The site on this target, an anti-sigma factor antagonist from Acetobacteraceae, is a largely helical surface where leucines and phenylalanines lie among small residues and scattered charges. A binder has to cover the greasy parts closely while giving the charged groups either a partner or access to water. The starting design is a 64-residue minibinder with an N-terminal loop and two helices. All structures and binding effects described here are computed, not measured.

Target sequence: MDIKVNIRPEGTEVSLSGKLTFAAHAAFRTVVTEHVDRPGGQAVTLDLGGIEYIDSAGLGMLLLAREAAQKHGRAVILRGARAQVARILSVSKFDLLFGIRP

Starting binder: NNFFSEAFTDEEKERLKKVVKRLKERLEEDLAKAKEEDDEELEEAYEFILDQFDDMQEFLNEDN

The two are predicted to dock like this:
């Protein structure tokens, strides 16, 4: 899984590509620790447009990011999910915890 | 190795257990509505997601 971080005045953007599964957990946790689990006051956007596949481990990683952001009052926005990922998010009730954007 | 034991601290696991419990409660309510309305496709979608959350809870409850 590849990760790109873009820090902006309006918030942090994290672009993810590949598969959001267990194999990605170390890289994803590093991003959460460095860019999400910190004060900043701005929303964190996770761009899922490059994610081909997500499973239960991947859903857990998204929840981890949300819990880390919540500690600092930061919202997490999930953007650009496609195909299988979009379908899973649409039925997961993640809209109760995340902002969901096309 | 349990994925969630390696990926999460004990504090993080406890927070995730609460969140997943809350999501499952809402999903079970909506599954009941889908069954009431005979929406079989939506029933299957909610059951699939509940299975994913059951897997997650199983891993969150395992200790190493």
């Amino acid at each position: 899984m590849d990760i790109k971080v873009n820090i902006r005045p309006e918030g942090t953007e994290v672009s993810l590509s590949g598969k959001l599964t267990f194999a990605a957990h170390a890289a994803f946790r590093t991003v959460v620790t460095e860019h999400v689990d910190r004060p900043g006051g701005q929303a964190v956007t996770l761009d899922l447009g490059g994610i081909e596949y997500i499973d239960s481990a991947g859903l857990g990683m998204l929840l981890l990011a949300r819990e880390a952001a919540q500690k600092h009052g930061r919202a997490v926005i999930l953007r650009g999910a496609r195909a299988q990922v979009a379908r899973i998010l649409s039925v997961s009730k993640f809209d109760l915890l995340f902002g969901i954007r096309p | 190795n349990n994925f969630f034991s390696e990926a999460f601290t004990d504090e993080e696991k406890e927070r995730l257990k609460k969140v997943v419990k809350r999501l499952k409660e809402r999903l079970e309510e909506d599954l009941a509505k889908a069954k009431e309305e005979d929406d079989e496709e939506l029933e299957e979608a909610y059951e699939f997601i509940l299975d994913q959350f059951d897997d997650m809870q199983e891993f969150l409850n395992e200790d190493n």

At the outset, the binder's loop lies against target Phe22, His25, Ala57 and Leu64. Helix 1 runs across target Leu63, Phe94 and Leu97, with salt bridges to target Arg29 and Lys93 near its ends, and helix 2 covers target Leu59, Ile88 and Val91. Each trial makes substitutions in the running best and is compared with it.

## Trial 1: L27V

The L27V form of the binder is predicted to grip the target more tightly, and becomes the running best. In helix 1, binder Leu27 touches target Ser92 and Lys93, whereas valine reaches only Ser92. Binder Phe53 now meets Ser92 as well, and binder Met56 shifts from target Gly60 toward Ser56. The shorter side chain may let helix 2 settle differently.

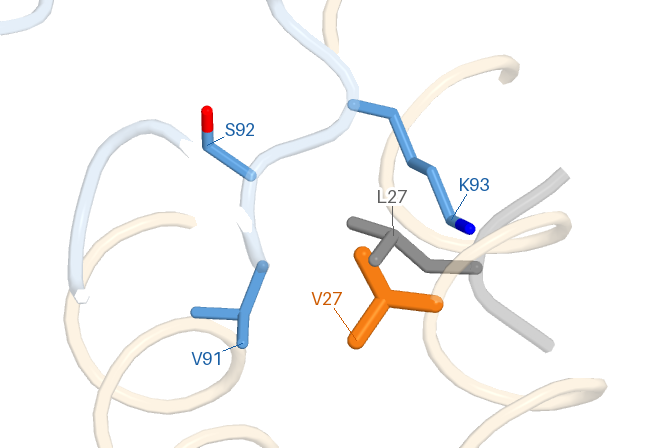
L27V beside target Val91, Ser92 and Lys93, with the old side chain gray, the new one orange and target residues blue. These views use one predicted model apiece and draw its polar contacts as dashes; the text goes by what most predictions agree on, which may be fewer bonds.

## Trial 2: L16I

For L16I, the computed effect on binding is neutral, and the running best stays. Either isomer at this helix 1 position rests on target Leu63, so moving the branch point seems to matter little. Elsewhere, binder Met56 regains target Gly60 while binder Arg26 slips off target Lys93.

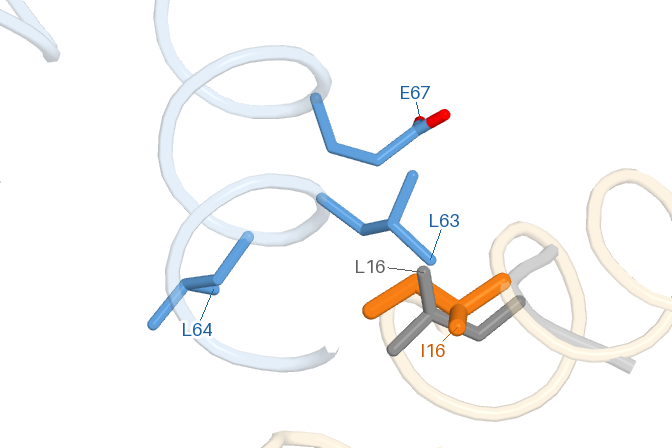
L16I with target Leu63, Leu64 and Glu67.

## Trial 3: F4P/M56L

F4P/M56L, placed in the running best, shifts predicted binding favorably, and both substitutions are kept. Binder position 4, in the loop, has no lasting target contact as either residue. In helix 2, Met56 lies on target Ser56 and Leu59, while its leucine replacement sits over target Gly60, and binder Leu23 gains target Leu63. A glycine leaves room that leucine could fill well, but proline may also help by stiffening the loop.

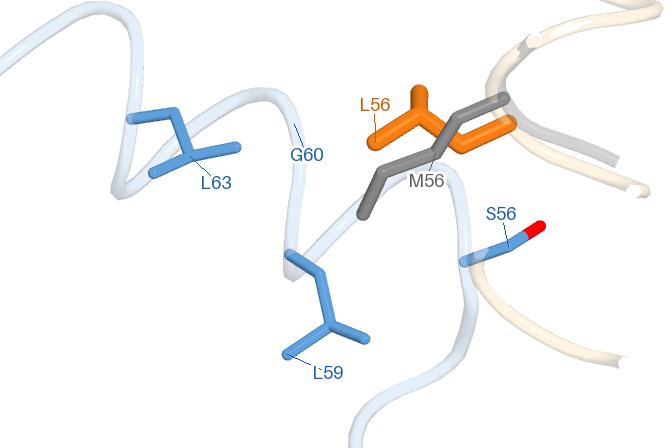
M56L with target Ser56, Leu59, Gly60 and Leu63.

## Trial 4: A7N/L23P

The A7N/L23P binder is expected to hold the target far less tightly, and is dropped. Binder Ala7 hydrogen-bonds through its backbone to target His25 and Arg29, but asparagine only grazes them. Binder Leu23 spans target Leu63, Lys93, Phe94 and Leu97, of which proline keeps just Leu97. Proline also lacks the amide hydrogen that a helix needs, so either substitution could account for the loss.

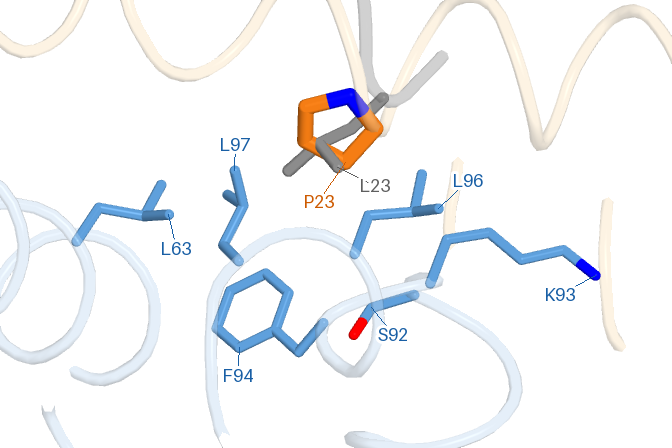
L23P with target Leu63, Lys93, Phe94 and Leu97.

## Trial 5: Y46L/L56S

Y46L/L56S is strongly unfavorable for predicted binding and is not kept. In the running best, binder Tyr46 lies on target Val91 and binder Leu56 on target Gly60. The variant has no reliable bound arrangement, so its contacts cannot be read. Shrinking both helix 2 residues, and making one polar, plausibly removes too much nonpolar surface.

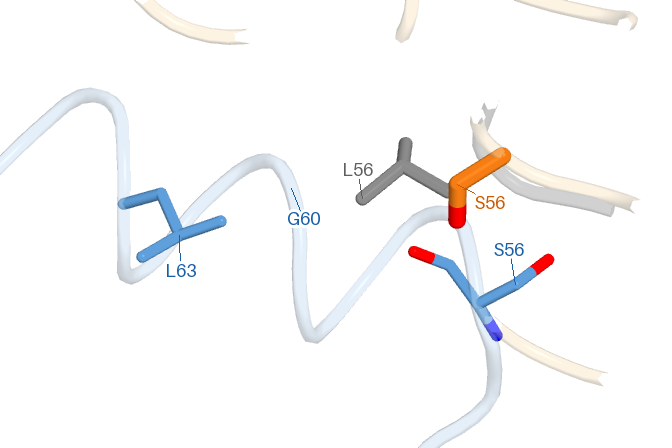
L56S, laid onto the earlier design's pose, with target Ser56, Gly60 and Leu63.

## Trial 6: V27L/F53S

Introducing V27L/F53S shifts modelled binding sharply for the worse, so the running best stands. Binder Val27 only brushes the target, while binder Phe53 presses on target Ser92 and Phe94. No dependable complex emerges for the variant. Since the starting design accommodates Leu27, the likelier cause is the loss of the aromatic ring beside target Phe94.

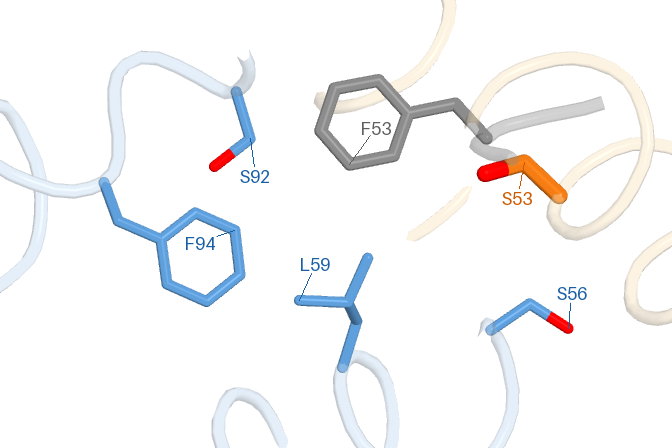
F53S with target Leu59, Ser92 and Phe94.

## Trial 7: D30L/I49L

The D30L/I49L form is predicted to bind far more weakly, and is set aside. Binder Asp30 forms a salt bridge with target Lys93, which leucine cannot do. Binder Ile49 fits against target Val91 and Ser92, where a differently branched chain might sit poorly. The variant's placement is too uncertain to separate these explanations.

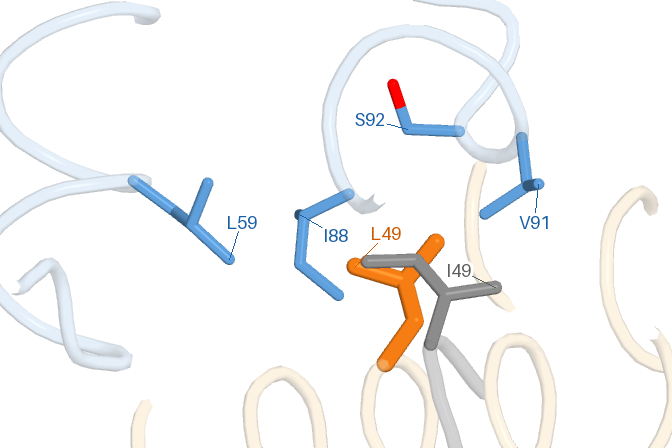
I49L with target Ile88, Val91 and Ser92.

## Trial 8: F8Y/N61S

The computed effect of F8Y/N61S is favorable, and the pair enters the running best. In the loop, binder Phe8 touches target Gly60 and Leu64, while tyrosine retains only Leu64. Binder position 61, in helix 2, makes no persistent target contact before or after. These contacts do not explain the gain.

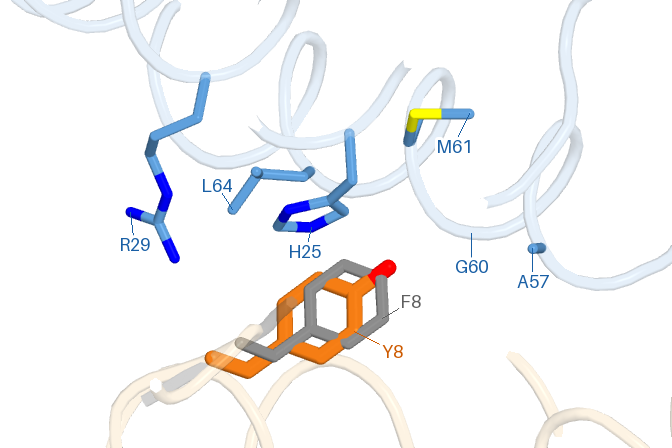
F8Y with target His25, Gly60 and Leu64.

## Trial 9: A45I/D63V

A45I/D63V moves predicted binding unfavorably and is discarded. Binder Ala45 in helix 2 scarcely reaches target Val91, whereas isoleucine contacts both Val91 and Arg87. Binder position 63, in the tail, stays clear of the target. Binder Pro4, Val27 and Ile49 gain contacts, but binder Phe53 loses target Phe94. Added bulk at the edge may ease helix 2 off a more valuable contact, though the lost tail charge could also matter.

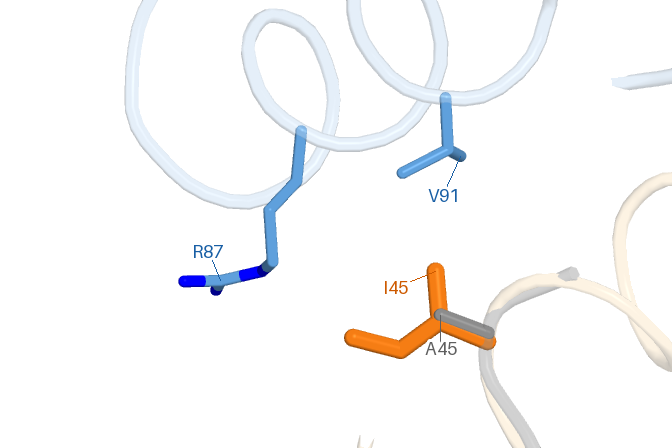
A45I with target Arg87 and Val91.

## Trial 10: R15E/R26M

The R15E/R26M binder is expected to grip far less tightly, and is not carried forward. In helix 1, binder Arg15 lies just within reach of target Glu67, and binder Arg26 rests on target Lys93 and Leu96. The variant finds no convincing placement. Glutamate may be repelled by target Glu67, and losing both arginines makes an acidic binder more acidic still.

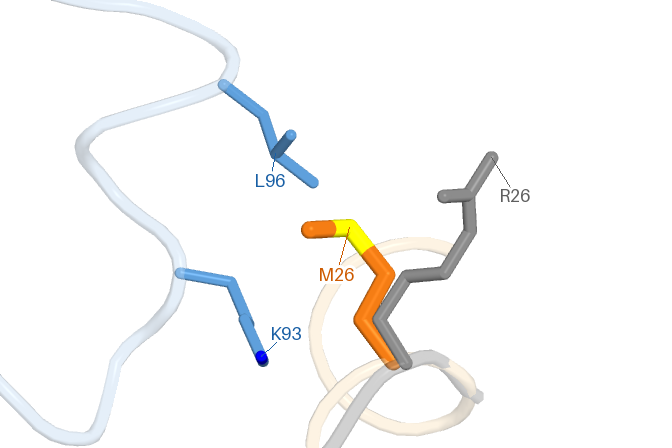
R26M, laid onto the earlier design's pose, with target Lys93 and Leu96.

## Trial 11: L16I/Q52M

L16I/Q52M is favorable for predicted binding and becomes the running best. Binder Ile16 adds target Leu64 to the Leu63 contact that leucine makes. In helix 2, binder Gln52 hydrogen-bonds to the backbone of target Ser56; methionine gives up that bond but stretches across target Asp55, Ser56, Leu59 and Ile88. Binder Tyr8 also gains target His25 and a hydrogen bond to the target Gly60 backbone.

Because L16I alone is neutral in an earlier background, the methionine is the likelier contributor, its flexible nonpolar chain suiting target Leu59 and Ile88.

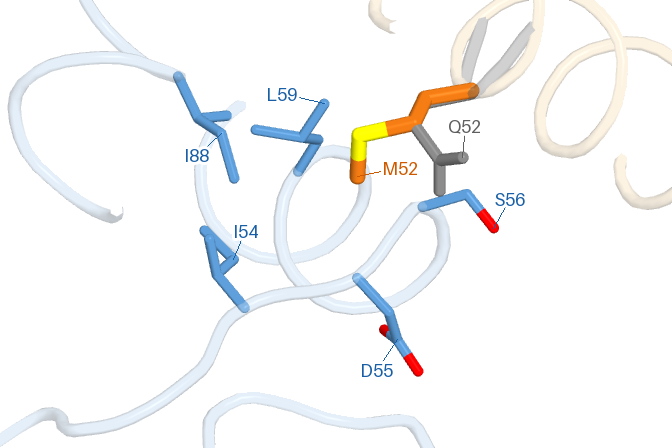
Q52M with target Asp55, Ser56, Leu59 and Ile88.

## Trial 12: R26K

R26K leaves modelled binding about where it was, and is not adopted. Binder Arg26 leans on target Leu96, while lysine leans on target Lys93. Both offer a long aliphatic stem with a positive tip, and they appear interchangeable here.

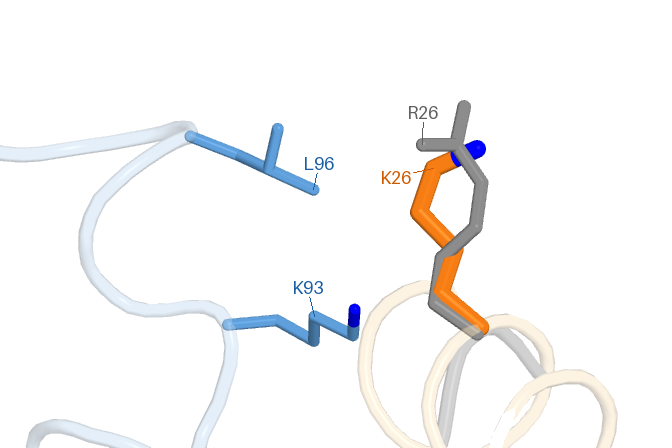
R26K with target Lys93 and Leu96.

## Trial 13: R15H/M52W

The R15H/M52W form is predicted to grip about as tightly as the running best, which stays. Binder His15 keeps the arginine's contact with target Glu67 and adds a hydrogen bond. Binder Trp52 covers what methionine does, plus target Ile54. Binder Tyr46 gains a hydrogen bond to target Lys93, but binder Arg22 approaches the like charge of target Arg66, which may offset the additions.

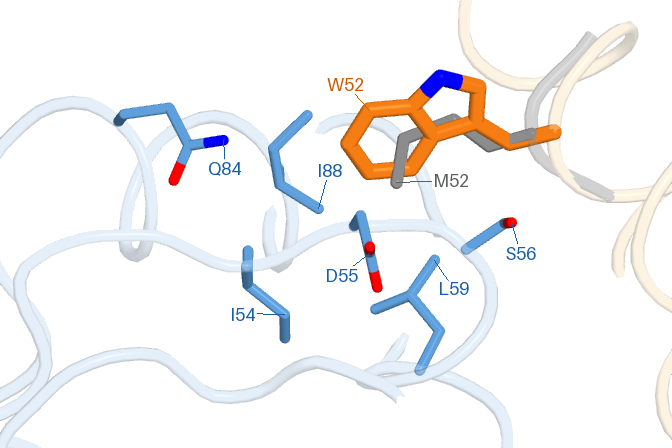
M52W with target Ile54, Asp55, Ser56, Leu59 and Ile88.

## Trial 14: V27Y/I49V

The computed effect of V27Y/I49V is severely unfavorable, and the pair is dropped. Binder Val27 skims target Val91, Ser92 and Lys93, and binder Ile49 sits on the first two. The variant yields no trustworthy complex. With valine already preferred to leucine at position 27, tyrosine may simply be too large, although this trial cannot exclude the shortening at 49.

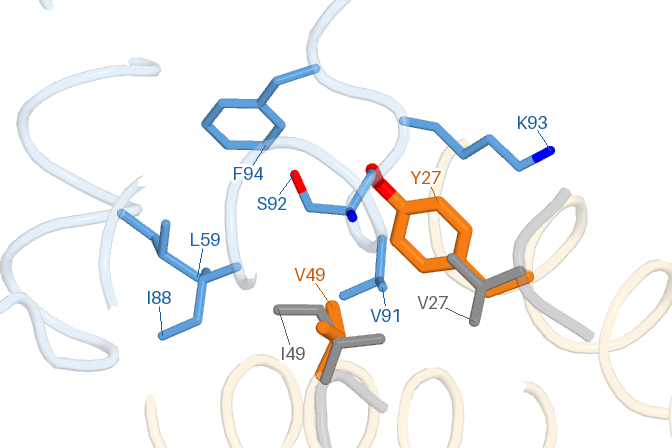
V27Y/I49V with target Val91, Ser92, Lys93 and Phe94.

## Trial 15: K17I

With K17I in place, predicted binding is essentially unchanged, and so is the running best. Neither lysine nor isoleucine at this helix 1 position keeps in contact with the target, so the added hydrophobicity presumably has nothing there to cover.

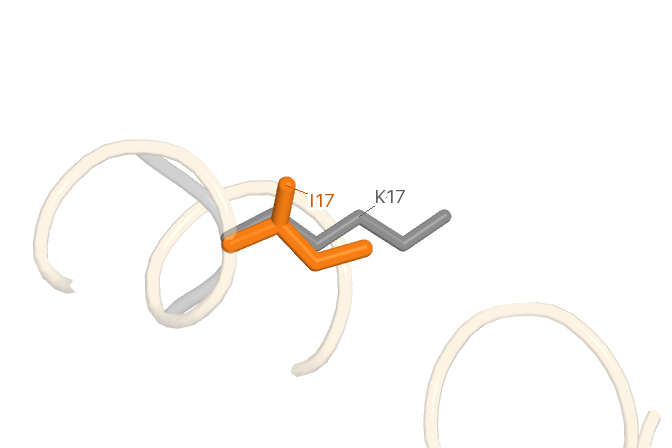
K17I, with no target residue close enough to be drawn.

## Trial 16: E12R/E41M

The E12R/E41M binder is expected to hold the target much more loosely, and is not kept. Binder Glu12 pairs with target Arg29 and touches Leu64. Arginine keeps Leu64, pairs instead with target Asp37 and reaches Glu67 and Ala68, but comes near the positive target Lys71. Binder Ala7 also loses its hold on target His25.

Binder position 41, in helix 2, goes from no regular contact to grazing target Arg87. The charge reversal is therefore the more plausible cause, with the new salt bridge apparently a poor replacement for the old.

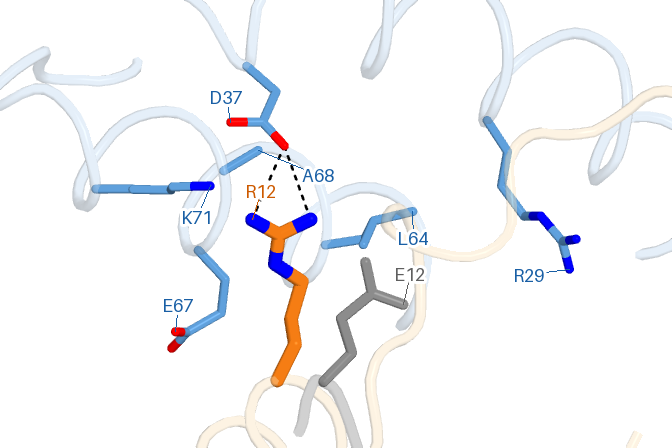
E12R with target Arg29, Asp37, Leu64, Glu67 and Lys71.

## Trial 17: L23G/R26K

L23G/R26K is highly unfavorable for predicted binding and is discarded. Binder Leu23 nestles among target Lys93, Phe94 and Leu97, with binder Arg26 on target Leu96, and the variant has no credible bound position. R26K alone is neutral in this same design, which points to the glycine. It probably both empties a hydrophobic contact and loosens helix 1.

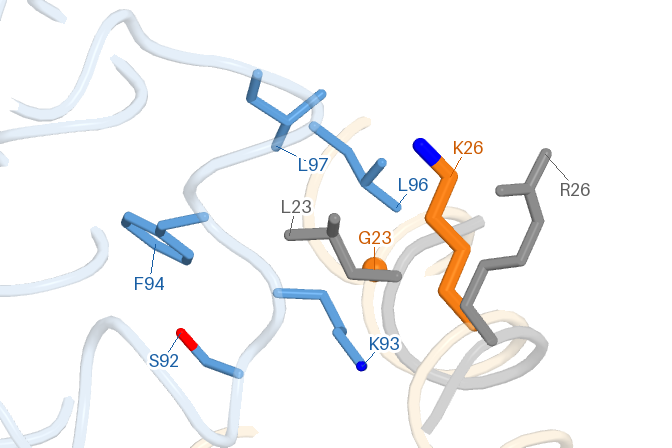
L23G/R26K with target Lys93, Phe94, Leu96 and Leu97.

## Trial 18: R26K/I49V

R26K/I49V leaves computed binding much as it was, and the running best stands. Binder Lys26 rests on target Leu96, as arginine does. Binder Val49 keeps the isoleucine's contacts with target Val91 and Ser92 and adds Ile88. Valine's tolerance here suggests that the tyrosine is chiefly responsible for the loss with V27Y/I49V.

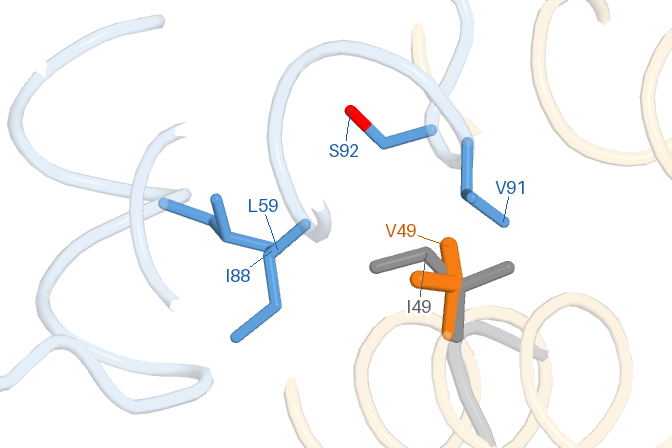
I49V with target Ile88, Val91 and Ser92.

## Trial 19: F53Y/D55P

The F53Y/D55P form is predicted to grip about as tightly, and is not adopted. Binder Tyr53 preserves the ring's contacts with target Leu59, Ser92 and Phe94 and adds a hydrogen bond to the Ser92 backbone. Binder position 55 only brushes target Ser56 either way. The binder's loop gains target Phe22 and Ala57, but binder Tyr8, Arg15 and Met52 lose contacts, so the changes may cancel.

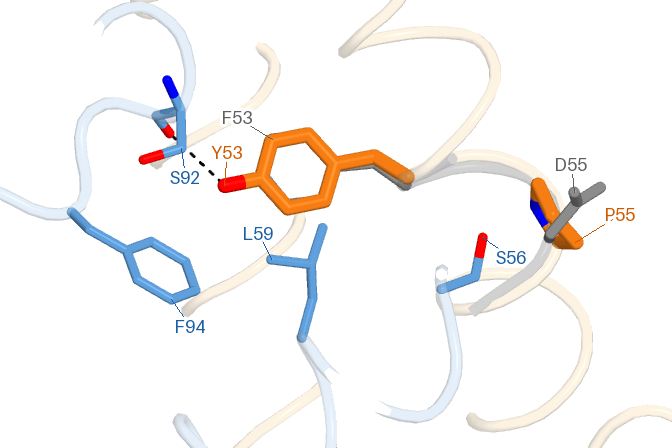
F53Y/D55P with target Ser56, Leu59, Ser92 and Phe94.

## What the target asks of a binder

The best design overall comes from trial 11 and carries F4P/F8Y/L16I/L27V/Q52M/L56L's parent change M56L, together with N61S. It is predicted to bind far better than the start, with a confidently modelled interface.

Final binder: NNFPSEAYTDEEKERIKKVVKRLKERVEEDLAKAKEEDDEELEEAYEFILDMFDDLQEFLSEDN

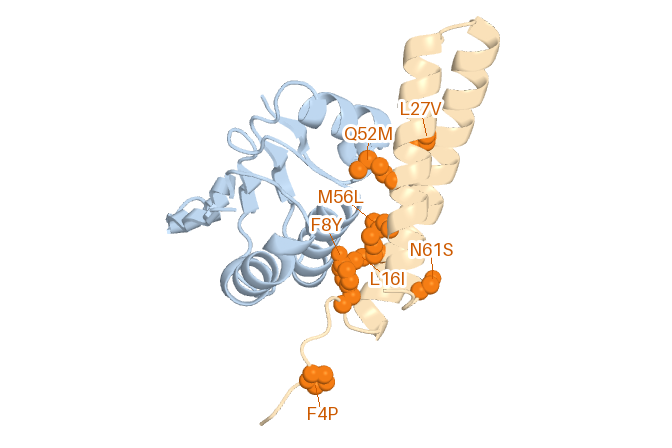
The final complex, with the target pale blue, the binder pale orange and side chains that differ from the start as orange spheres.

The predictions favor a continuous hydrophobic face. Binder Leu23 covers target Phe94 and Leu97, and an aromatic ring at binder 53 meets target Leu59, Ser92 and Phe94. Methionine at binder 52, or apparently tryptophan, spans target Leu59 and Ile88. Binder 16 takes leucine or isoleucine against target Leu63, binder 49 takes isoleucine or valine against target Val91, and binder Leu56 lies over target Gly60.

Around this face, the favored designs keep binder Glu12 opposite target Arg29 and binder Asp30 opposite target Lys93, with arginine or lysine at binder 26. In the loop, binder Ala7 offers its backbone to target His25 and Arg29, and binder Tyr8 covers target Leu64. Several of these preferences rest on paired substitutions and remain tentative.

The predictions argue against glycine or proline at binder 23, serine at 53 or 56, bulk at 27 or 45, and charge reversal at 12 or 15. Extra contacts alone do not ensure better predicted binding, particularly when they displace the hydrophobic packing and charge pairs already in place.